# Reshaping a minibinder against a Rhabditida lipase-family protein

Our target was a Lipase_3 domain-containing protein from Rhabditida, or possibly one domain of it. The site was an exposed strand, flanked by helices and loops on one side and a largely hydrophobic patch on the other.

Target sequence: MWSNVDSALTDPHMKDYSVIFTGHSLGGALASIAAMRCVLDGRRTTEQVKLVTFGQPRVGNVDFAMKHDELVPYSFRVVHRLDVVPHLPACKKVKDRTNRRDDSKPCNPNSKKKAYHHGTEIWYPTGMGEGAKYYECLGEPKNEDFDCSDSLSFEFSKYDTYISDHRHYFGHR

Starting binder, 69 residues long: MRYLIIVTDDGEAYVFPLEEFEKFPPEWRATVLYAAYIIARAERRGRRGRRPRTPTLEDLREALRELLR

A model of the two together, with the target as the first chain:
């Protein structure tokens, strides 16, 4: 925990302040860990802590994700279009007998071996411009809803698009 | 009253009272407004008949005011 954050959270004049953690990309991953640590270490209660991230990679395995869901249930991971970073590092995919590529298969919620997202994805598939639709991704598998951005297949030839979507949230292309 | 804690890619964290939004660096304002909007919607459970849509600037500012009450 950063010393300035810890000082703010332990100040007795401000002990009733709730907190919103936020960040983009790596900052989002660090904000997610900090939000969970804030509750786990007793600095704030579950009811006092919220998290909103943008372009967040996976943090921890499924055990971490389930604990995060318990301690910080008001957590929202915003995903813009084809941003590739929320899909890294890879989760463990379900085994099936199809010829499908691994990136077209759902994450296995019963495996502790690889990374797995905590809740909850908010996906903007066409961008964040005024009037654009988004999805609250509450489907299966839990936190890795396969009807949301996990259903995307990523092609190496389009990598510049995926990086651009990672860098341009908030109604910009 | 609420703190906003922004964590940047270089691993630094910045703490602001949310009521001081007008004093935030311009580069963080969109992040803060969209975060506030999502939280305000989550806290507003049970509103019937609303369609999800990307908020206008006024929707974002109203959500911020709502969180500061």
């Amino acid at each position: 925990m950063w010393s300035n954050v810890d000082s703010a959270l332990t100040d007795p004049h401000m002990k009733d302040y709730s907190v919103i953690f936020t960040g983009h990309s790596l900052g989002g991953a660090l904000a997610s860990i900090a939000a969970m640590r804030c509750v786990l270490d007793g600095r704030r209660t579950t009811e006092q802590v919220k998290l909103v991230t943008f372009g967040q990679p996976r943090v921890g395995n499924v055990d971490f994700a389930m604990k995060h869901d318990e301690l910080v249930p008001y957590s929202f991971r915003v995903v813009h279009r084809l941003d590739v970073v929320p899909h890294l590092p890879a989760c463990k995919k379900v085994k099936d007998r199809t010829n499908r590529r691994d990136d077209s298969k759902p994450c296995n919620p019963n495996s502790k071996k690889k990374a797995y997202h905590h809740g909850t994805e908010i996906w903007y598939p066409t961008g964040m411009g005024e009037g654009a639709k988004y999805y609250e991704c509450l489907g299966e598998p839990k936190n890795e809803d396969f009807d949301c951005s996990d259903s995307l297949s990523f092609e190496f030839s389009k990598y510049d698009t995926y990086i651009s979507d990672h860098r341009h949230y908030f109604g910009h292309r | 009253m609420r703190y906003l804690i922004i964590v940047t890619d270089d691993g630094e964290a910045y703490v602001f009272p949310l009521e001081e939004f007008e004093k935030f660096p311009p580069e963080w304002r969109a992040t803060v407004l969209y975060a506030a909007y999502i939280i305000a919607r989550a806290e507003r459970r049970g509103r019937r008949g609303r369609r999800p849509r990307t908020p206008t600037l006024e929707d974002l500012r109203e959500a911020l005011r709502e969180l500061l009450r």

The binder's first strand paired with the target's Ser18, Ile20 and Thr22, while its first helix lay across the target's Val52, Phe54, Phe76 and Phe170. Every structure and every verdict on binding here came from prediction, not measurement. A script chose the swaps, and we compared each mutant with the best design up to that point, the baseline.

## 1. P55S

We began in a binder loop, where Pro55 had no lasting contact with the target. With serine there, the mutant outperformed the starting design in silico and became the baseline.

Ser55 formed backbone hydrogen bonds with the target's Gly131 and Ala132. Proline has no amide hydrogen to donate and restricts the chain, so removing it probably let the loops pair. The binder's Thr54 left the target's Met128 and Gly129, while its Tyr34 gained contacts with the target's Gly171 and His172.

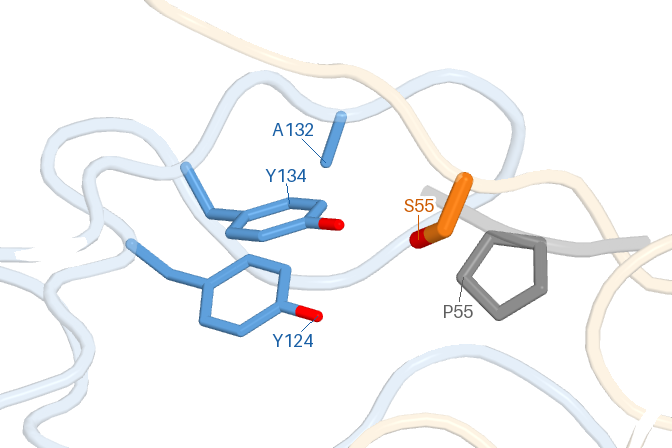
P55S near the target's Tyr124, Ala132 and Tyr134, with the old side chain gray, the new one orange and target residues blue. Throughout, dashed lines are the polar contacts of just the one model drawn; the discussion ignores those that don't recur across predictions.

## 2. A13P

On the binder's second strand, Ala13 rested against the target's Trp2 and hydrogen-bonded through its backbone to Asn4. Proline ranked about level, so the baseline stayed.

The ring kept both interactions and also reached the target's Val5. Nearby, the binder's Gly11 lost its bond to Trp2, and Asp9 switched from the backbone of the target's Leu26 and Gly27 to His24. Gains and losses may have cancelled.

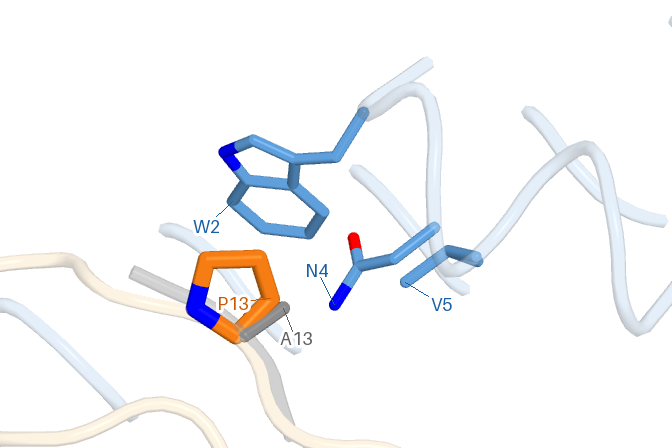
A13P beside the target's Trp2, Asn4 and Val5.

## 3. Y34P

Tyr34, in the binder's first helix, lay against the target's Phe54, Met128, Phe170 and His172 and hydrogen-bonded to the backbone of Met128 and Gly171. The proline mutant scored far below the baseline.

Pro34 retained only Phe170, and the binder's Ala30, Thr31 and Ile38 lost contacts too. The likely damage was twofold: a broad aromatic anchor was gone, and proline tends to distort a helix.

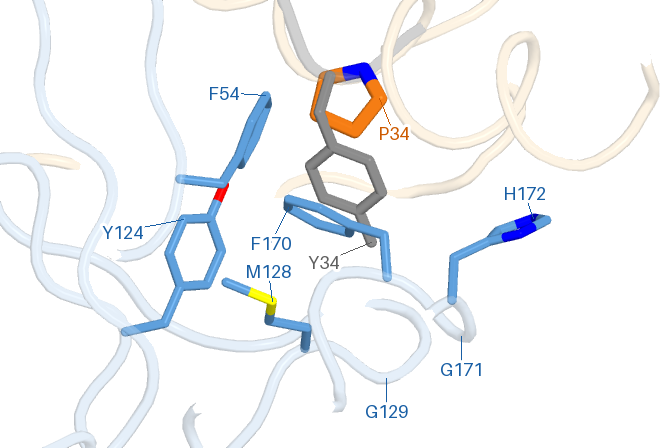
Y34P with the target's Phe54, Met128, Gly171, Phe170 and His172.

## 4. V7F + A42L + E43D

The binder's Val7 nestled among the target's Trp2, Gly27, Leu30 and Ala31. Its Ala42 touched the target's Tyr74 and Phe76, and Glu43 made a salt bridge with Lys50. Together the swaps left the ranking essentially unchanged, and none was kept.

Phe7 additionally reached the target's Phe21 and Ala34, and Leu42 met Phe76, Ile122 and Tyr134, but the shorter Asp43 lost the salt bridge. There was apparently room for more bulk, though the individual effects could not be separated.

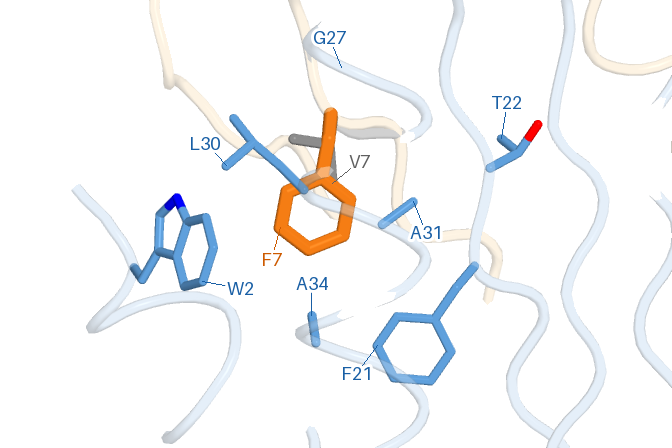
V7F among the target's Trp2, Phe21, Gly27, Leu30, Ala31 and Ala34.

## 5. T54S

Back in the binder's loop, Thr54 leaned on the target's Gly131. Serine scored on a par with it and was not adopted.

Ser54 held that contact and added the target's Lys133, suggesting that threonine's methyl group contributed little.

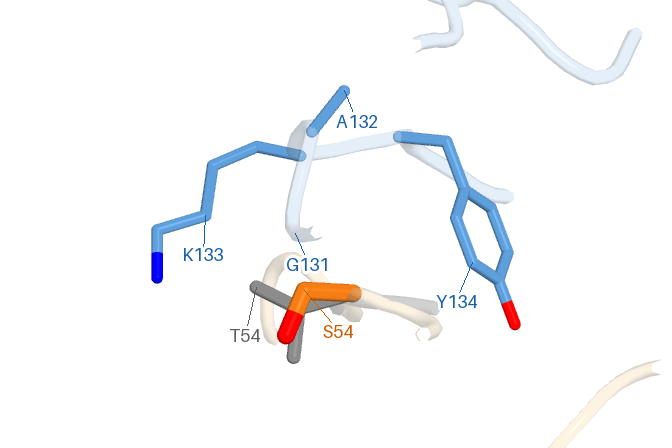
T54S alongside the target's Gly131, Ala132, Lys133 and Tyr134.

## 6. A42V

This swap enlarged the binder's Ala42, which sat against the target's Tyr74 and Phe76. Predicted binding was much the same, and we kept alanine.

Val42 touched the target's Phe76, Tyr134 and Glu136, while neighboring Glu43 lost its salt bridge to Lys50. The extra bulk seemed to redistribute contacts without improving the fit.

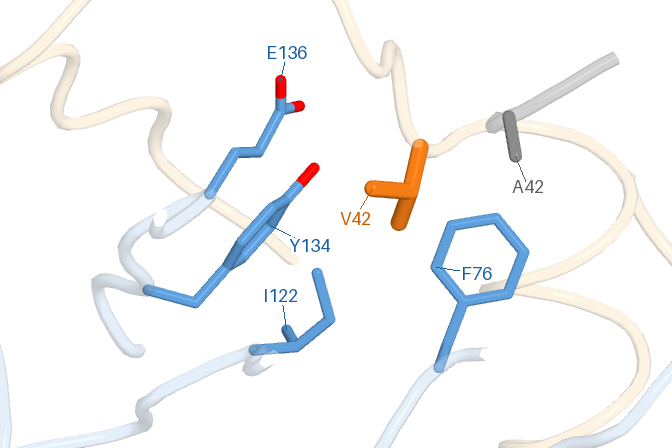
A42V near the target's Phe76, Ile122, Tyr134 and Glu136, with the old binder laid onto the new pose.

## 7. D9Q + I39D + L60I

The binder's Asp9 hydrogen-bonded to the backbone of the target's Leu26 and Gly27. Ile39 covered the target's Lys50, Val52 and Phe76, and Leu60, in the second helix, touched His172. This mutant was predicted to bind far worse.

No reliable complex emerged. Putting a charged aspartate against valine and phenylalanine was a plausible cause, since burying a carboxylate costs its hydration, but the other swaps could have contributed.

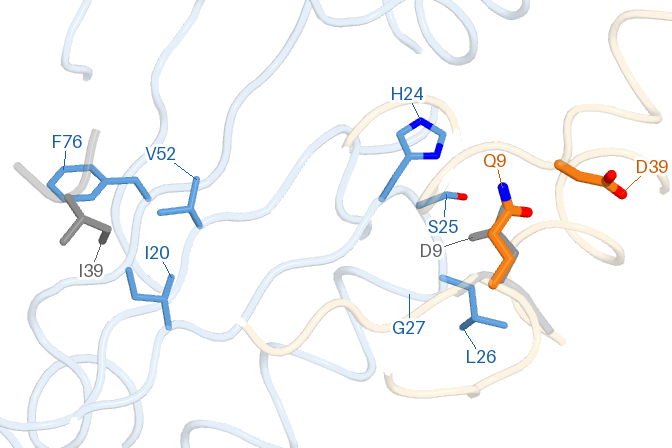
D9Q + I39D with the target's Ile20, Leu26, Gly27, Val52 and Phe76.

## 8. V7A + E12Q + T56S

Here we returned to the binder's Val7, among the target's Trp2, Gly27, Leu30 and Ala31. Glu12 only grazed Trp2, and Thr56 rested on the target's Glu130. The combination ranked alongside the baseline and was set aside.

Ala7 lost Leu30 but kept its other contacts, including the backbone bond to the target's Thr22. Gln12 and Ser56 made only glancing contact. With both alanine and phenylalanine accommodated at position 7, backbone pairing may have mattered more than size.

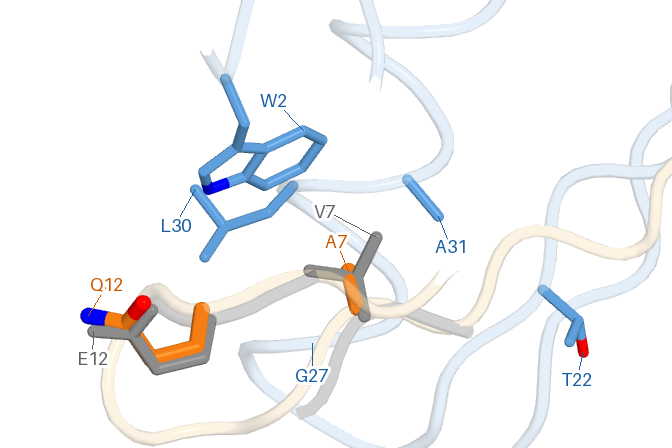
V7A + E12Q near the target's Trp2, Thr22, Gly27, Leu30 and Ala31.

## 9. T31L

The binder's helical Thr31 faced the target's Phe54 and Phe170. Leucine scored neither clearly above nor below it, and threonine stayed.

Leu31 kept both rings and reached the target's Thr22. A greasier side chain should suit aromatic neighbors, and the contacts did not explain why it brought no gain.

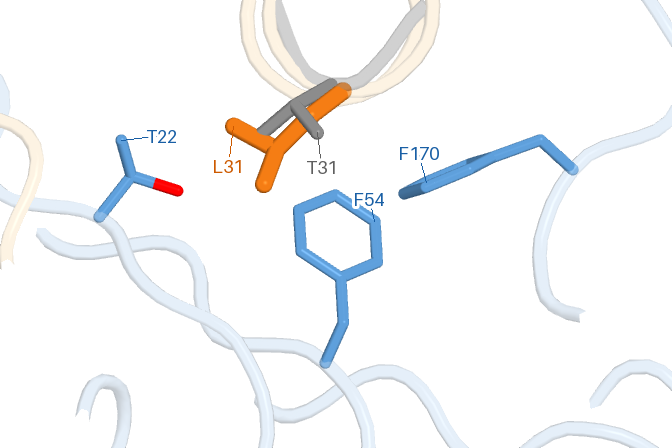
T31L with the target's Thr22, Phe54 and Phe170.

## 10. I5Q

Midway along the binder's first strand, Ile5 packed against the target's Val5, Val19 and Phe21, with backbone bonds to Ile20 and Thr22. Glutamine underperformed in silico by a wide margin.

The mutant could not be placed on the target with confidence. Isoleucine favors strands and suited these nonpolar neighbors, whereas a buried amide would probably have lacked hydrogen-bond partners.

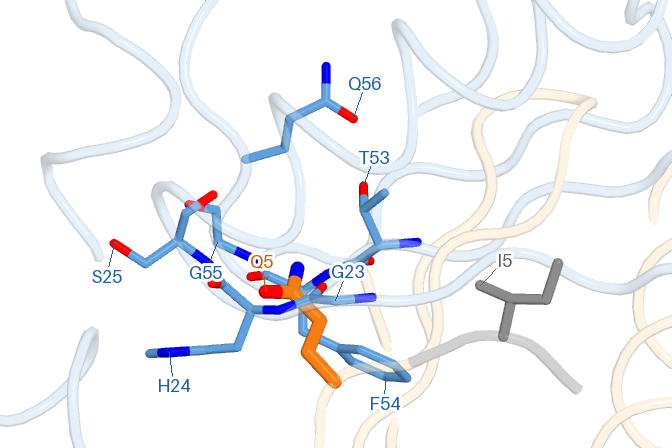
I5Q laid onto the earlier design's pose, with the target's Gly23, His24, Ser25 and Phe54.

## 11. A35I

Ala35, on the binder's first helix, sat against the target's Val52. The isoleucine mutant ranked worse and was dropped.

Ile35 touched more of the target, adding Thr22 and Phe54, but the binder's Tyr34 lost Phe54, His172 and its bond to Gly171, while picking up Tyr124. The branched side chain probably crowded its aromatic neighbor out of position.

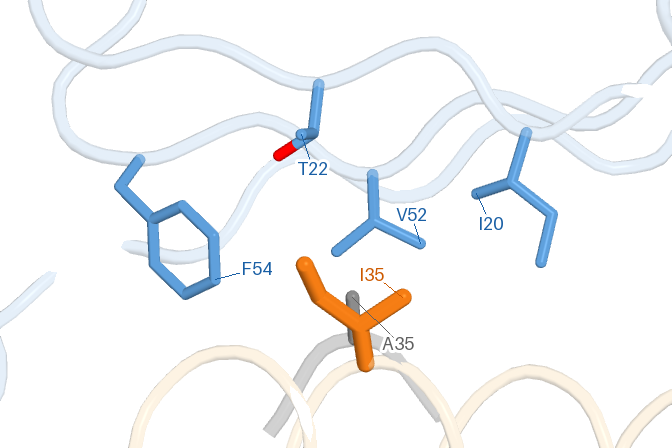
A35I facing the target's Ile20, Thr22, Val52 and Phe54.

## 12. P26M

The binder's Pro26, early in the first helix, had no persistent partner on the target. Methionine made no real difference to the ranking and was not retained.

Met26 found no partner either, so this position probably lay too far from the interface to matter much.

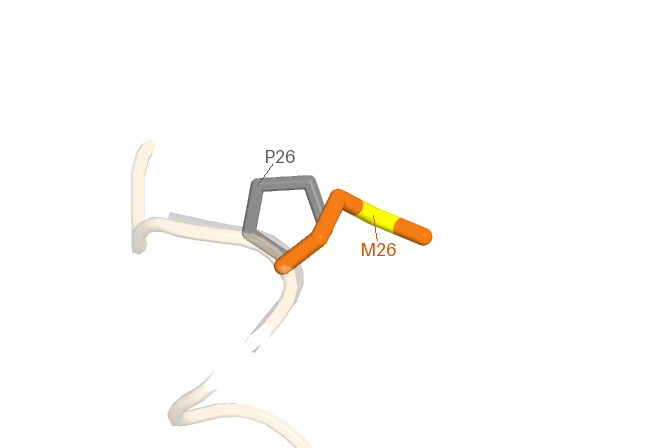
P26M, with no target residue close enough to be drawn.

## 13. E43D

This time we shortened the binder's Glu43, the salt-bridge partner of the target's Lys50, on its own. The mutant was predicted to bind about as well, and the baseline stood.

Asp43 made no consistent contact. The bridge therefore seemed dispensable, as ion pairs exposed to water often are.

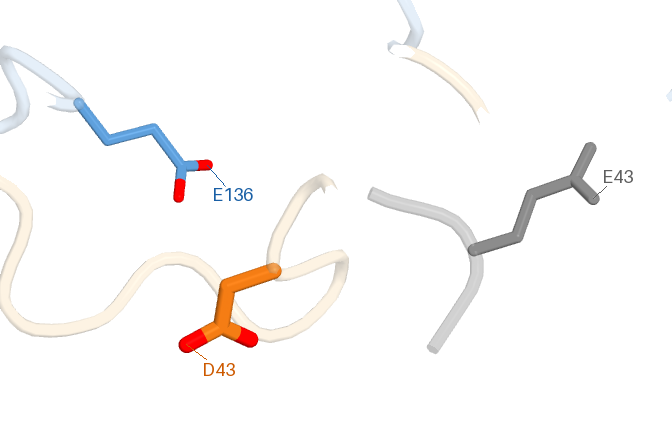
E43D with the target's Glu136, the old binder laid onto the new pose.

## 14. I5R + A35L + P52M

The binder's Ile5 lay against the target's Val5, Val19 and Phe21, Ala35 against Val52, and the loop residue Pro52 against Tyr135. The mutant ranked far worse.

There was no trustworthy pose to inspect. Arginine put a charge where glutamine had already fared badly, and leucine added bulk where isoleucine had hurt. Either could have been responsible, and the role of Met52 remained unknown.

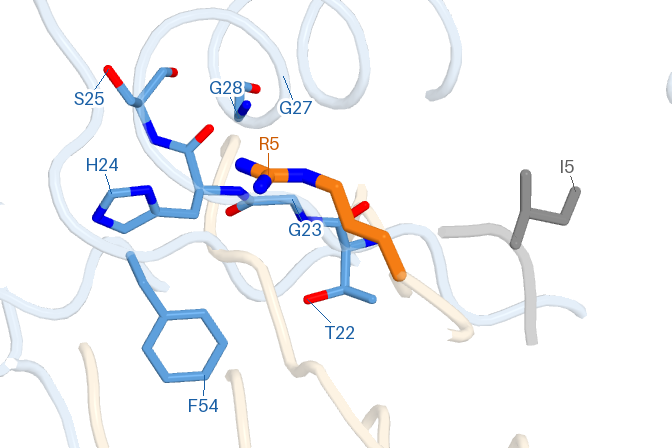
I5R laid onto the earlier design's pose, with the target's Thr22, Gly23, His24 and Phe54.

## 15. R2Y + Y3I + A13P

The binder's Arg2 sat near the like charge of the target's Lys50. Tyr3 touched the target's Ala8, Met14, Tyr17 and Val19, and Ala13 contacted Trp2 and Asn4. This mutant scored above the baseline and replaced it, carrying all three swaps forward.

Tyr2 spread over the target's Ser18, Val19, Ile20 and Lys50 and hydrogen-bonded to that lysine. Ile3 gave up Ala8 but preserved the strand pairing, and Pro13 again added Val5. Since A13P alone had been neutral, the first-strand swaps were the likelier source. Exchanging repulsion for a hydrogen bond was an appealing explanation, but R2Y was never isolated.

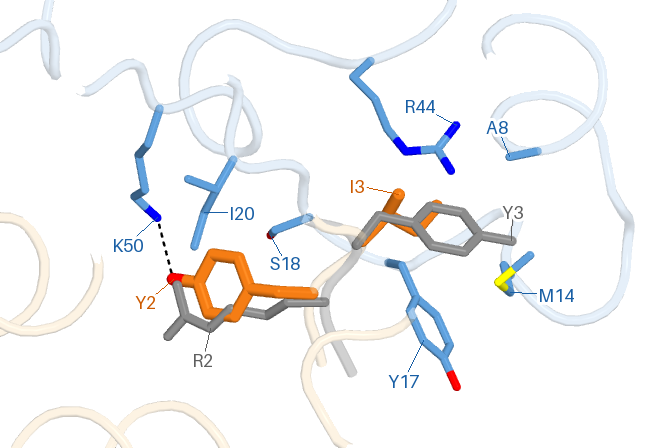
R2Y + Y3I beside the target's Met14, Tyr17, Ser18, Ile20 and Lys50.

## 16. Y2K + P13D + I39L

In the new baseline, Tyr2 covered the target's Ser18 through Ile20 and bonded to Lys50. Pro13 met the target's Trp2, Asn4 and Val5, and Ile39 touched Ile20, Lys50 and Val52. The mutant underperformed in silico and was not kept.

Lys2 merely brushed the target's strand, and Asp13 held only Val5. Leu39 kept isoleucine's partners and added Phe76. That pointed toward the charged replacements, though no single swap could be blamed.

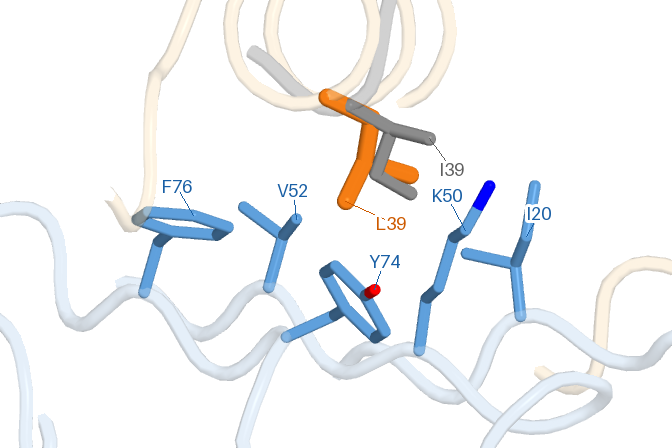
I39L with the target's Ile20, Lys50, Val52, Tyr74 and Phe76.

## What this target wanted

The best design was mutant 15, carrying R2Y + Y3I + A13P + P55S. It ranked better than the start and had a confidently predicted interface.

Final sequence: MYILIIVTDDGEPYVFPLEEFEKFPPEWRATVLYAAYIIARAERRGRRGRRPRTSTLEDLREALRELLR

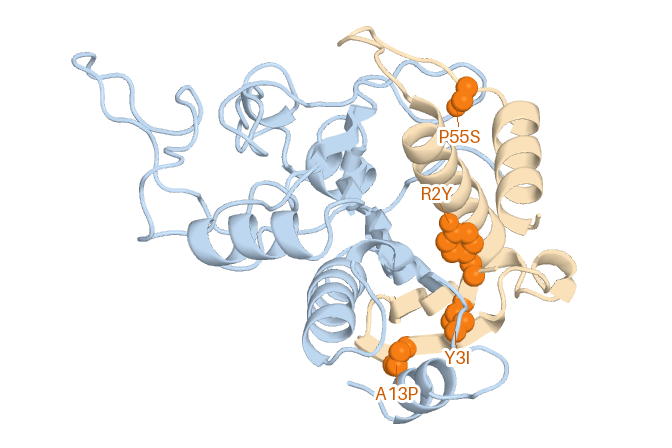
The whole final complex, with the target pale blue, the binder pale orange and side chains that differ from the start shown as orange spheres.

The predictions favored a binder strand paired with the target's Ser18 through Thr22, with a branched hydrophobe at binder position 5 against the target's Val5, Val19 and Phe21. Tyrosine at binder position 2, beside the target's Lys50, was favored together with isoleucine at 3, while position 7 accepted nonpolar side chains of quite different sizes.

On the binder's helix, they favored tyrosine at 34 against the target's Phe54 and Phe170, a small alanine at 35 over Val52, and probably a hydrophobe at 39. In the binder's loop, they preferred serine to proline at 55, with its backbone free to pair near the target's Gly131.

The things to avoid were polar side chains at binder position 5, proline at 34, bulk at 35 and, less certainly, positive charge at 2 or aspartate at 13 or 39. Extra bulk at 31 or 42 brought no predicted gain, and losing the salt bridge at 43 carried no clear predicted cost.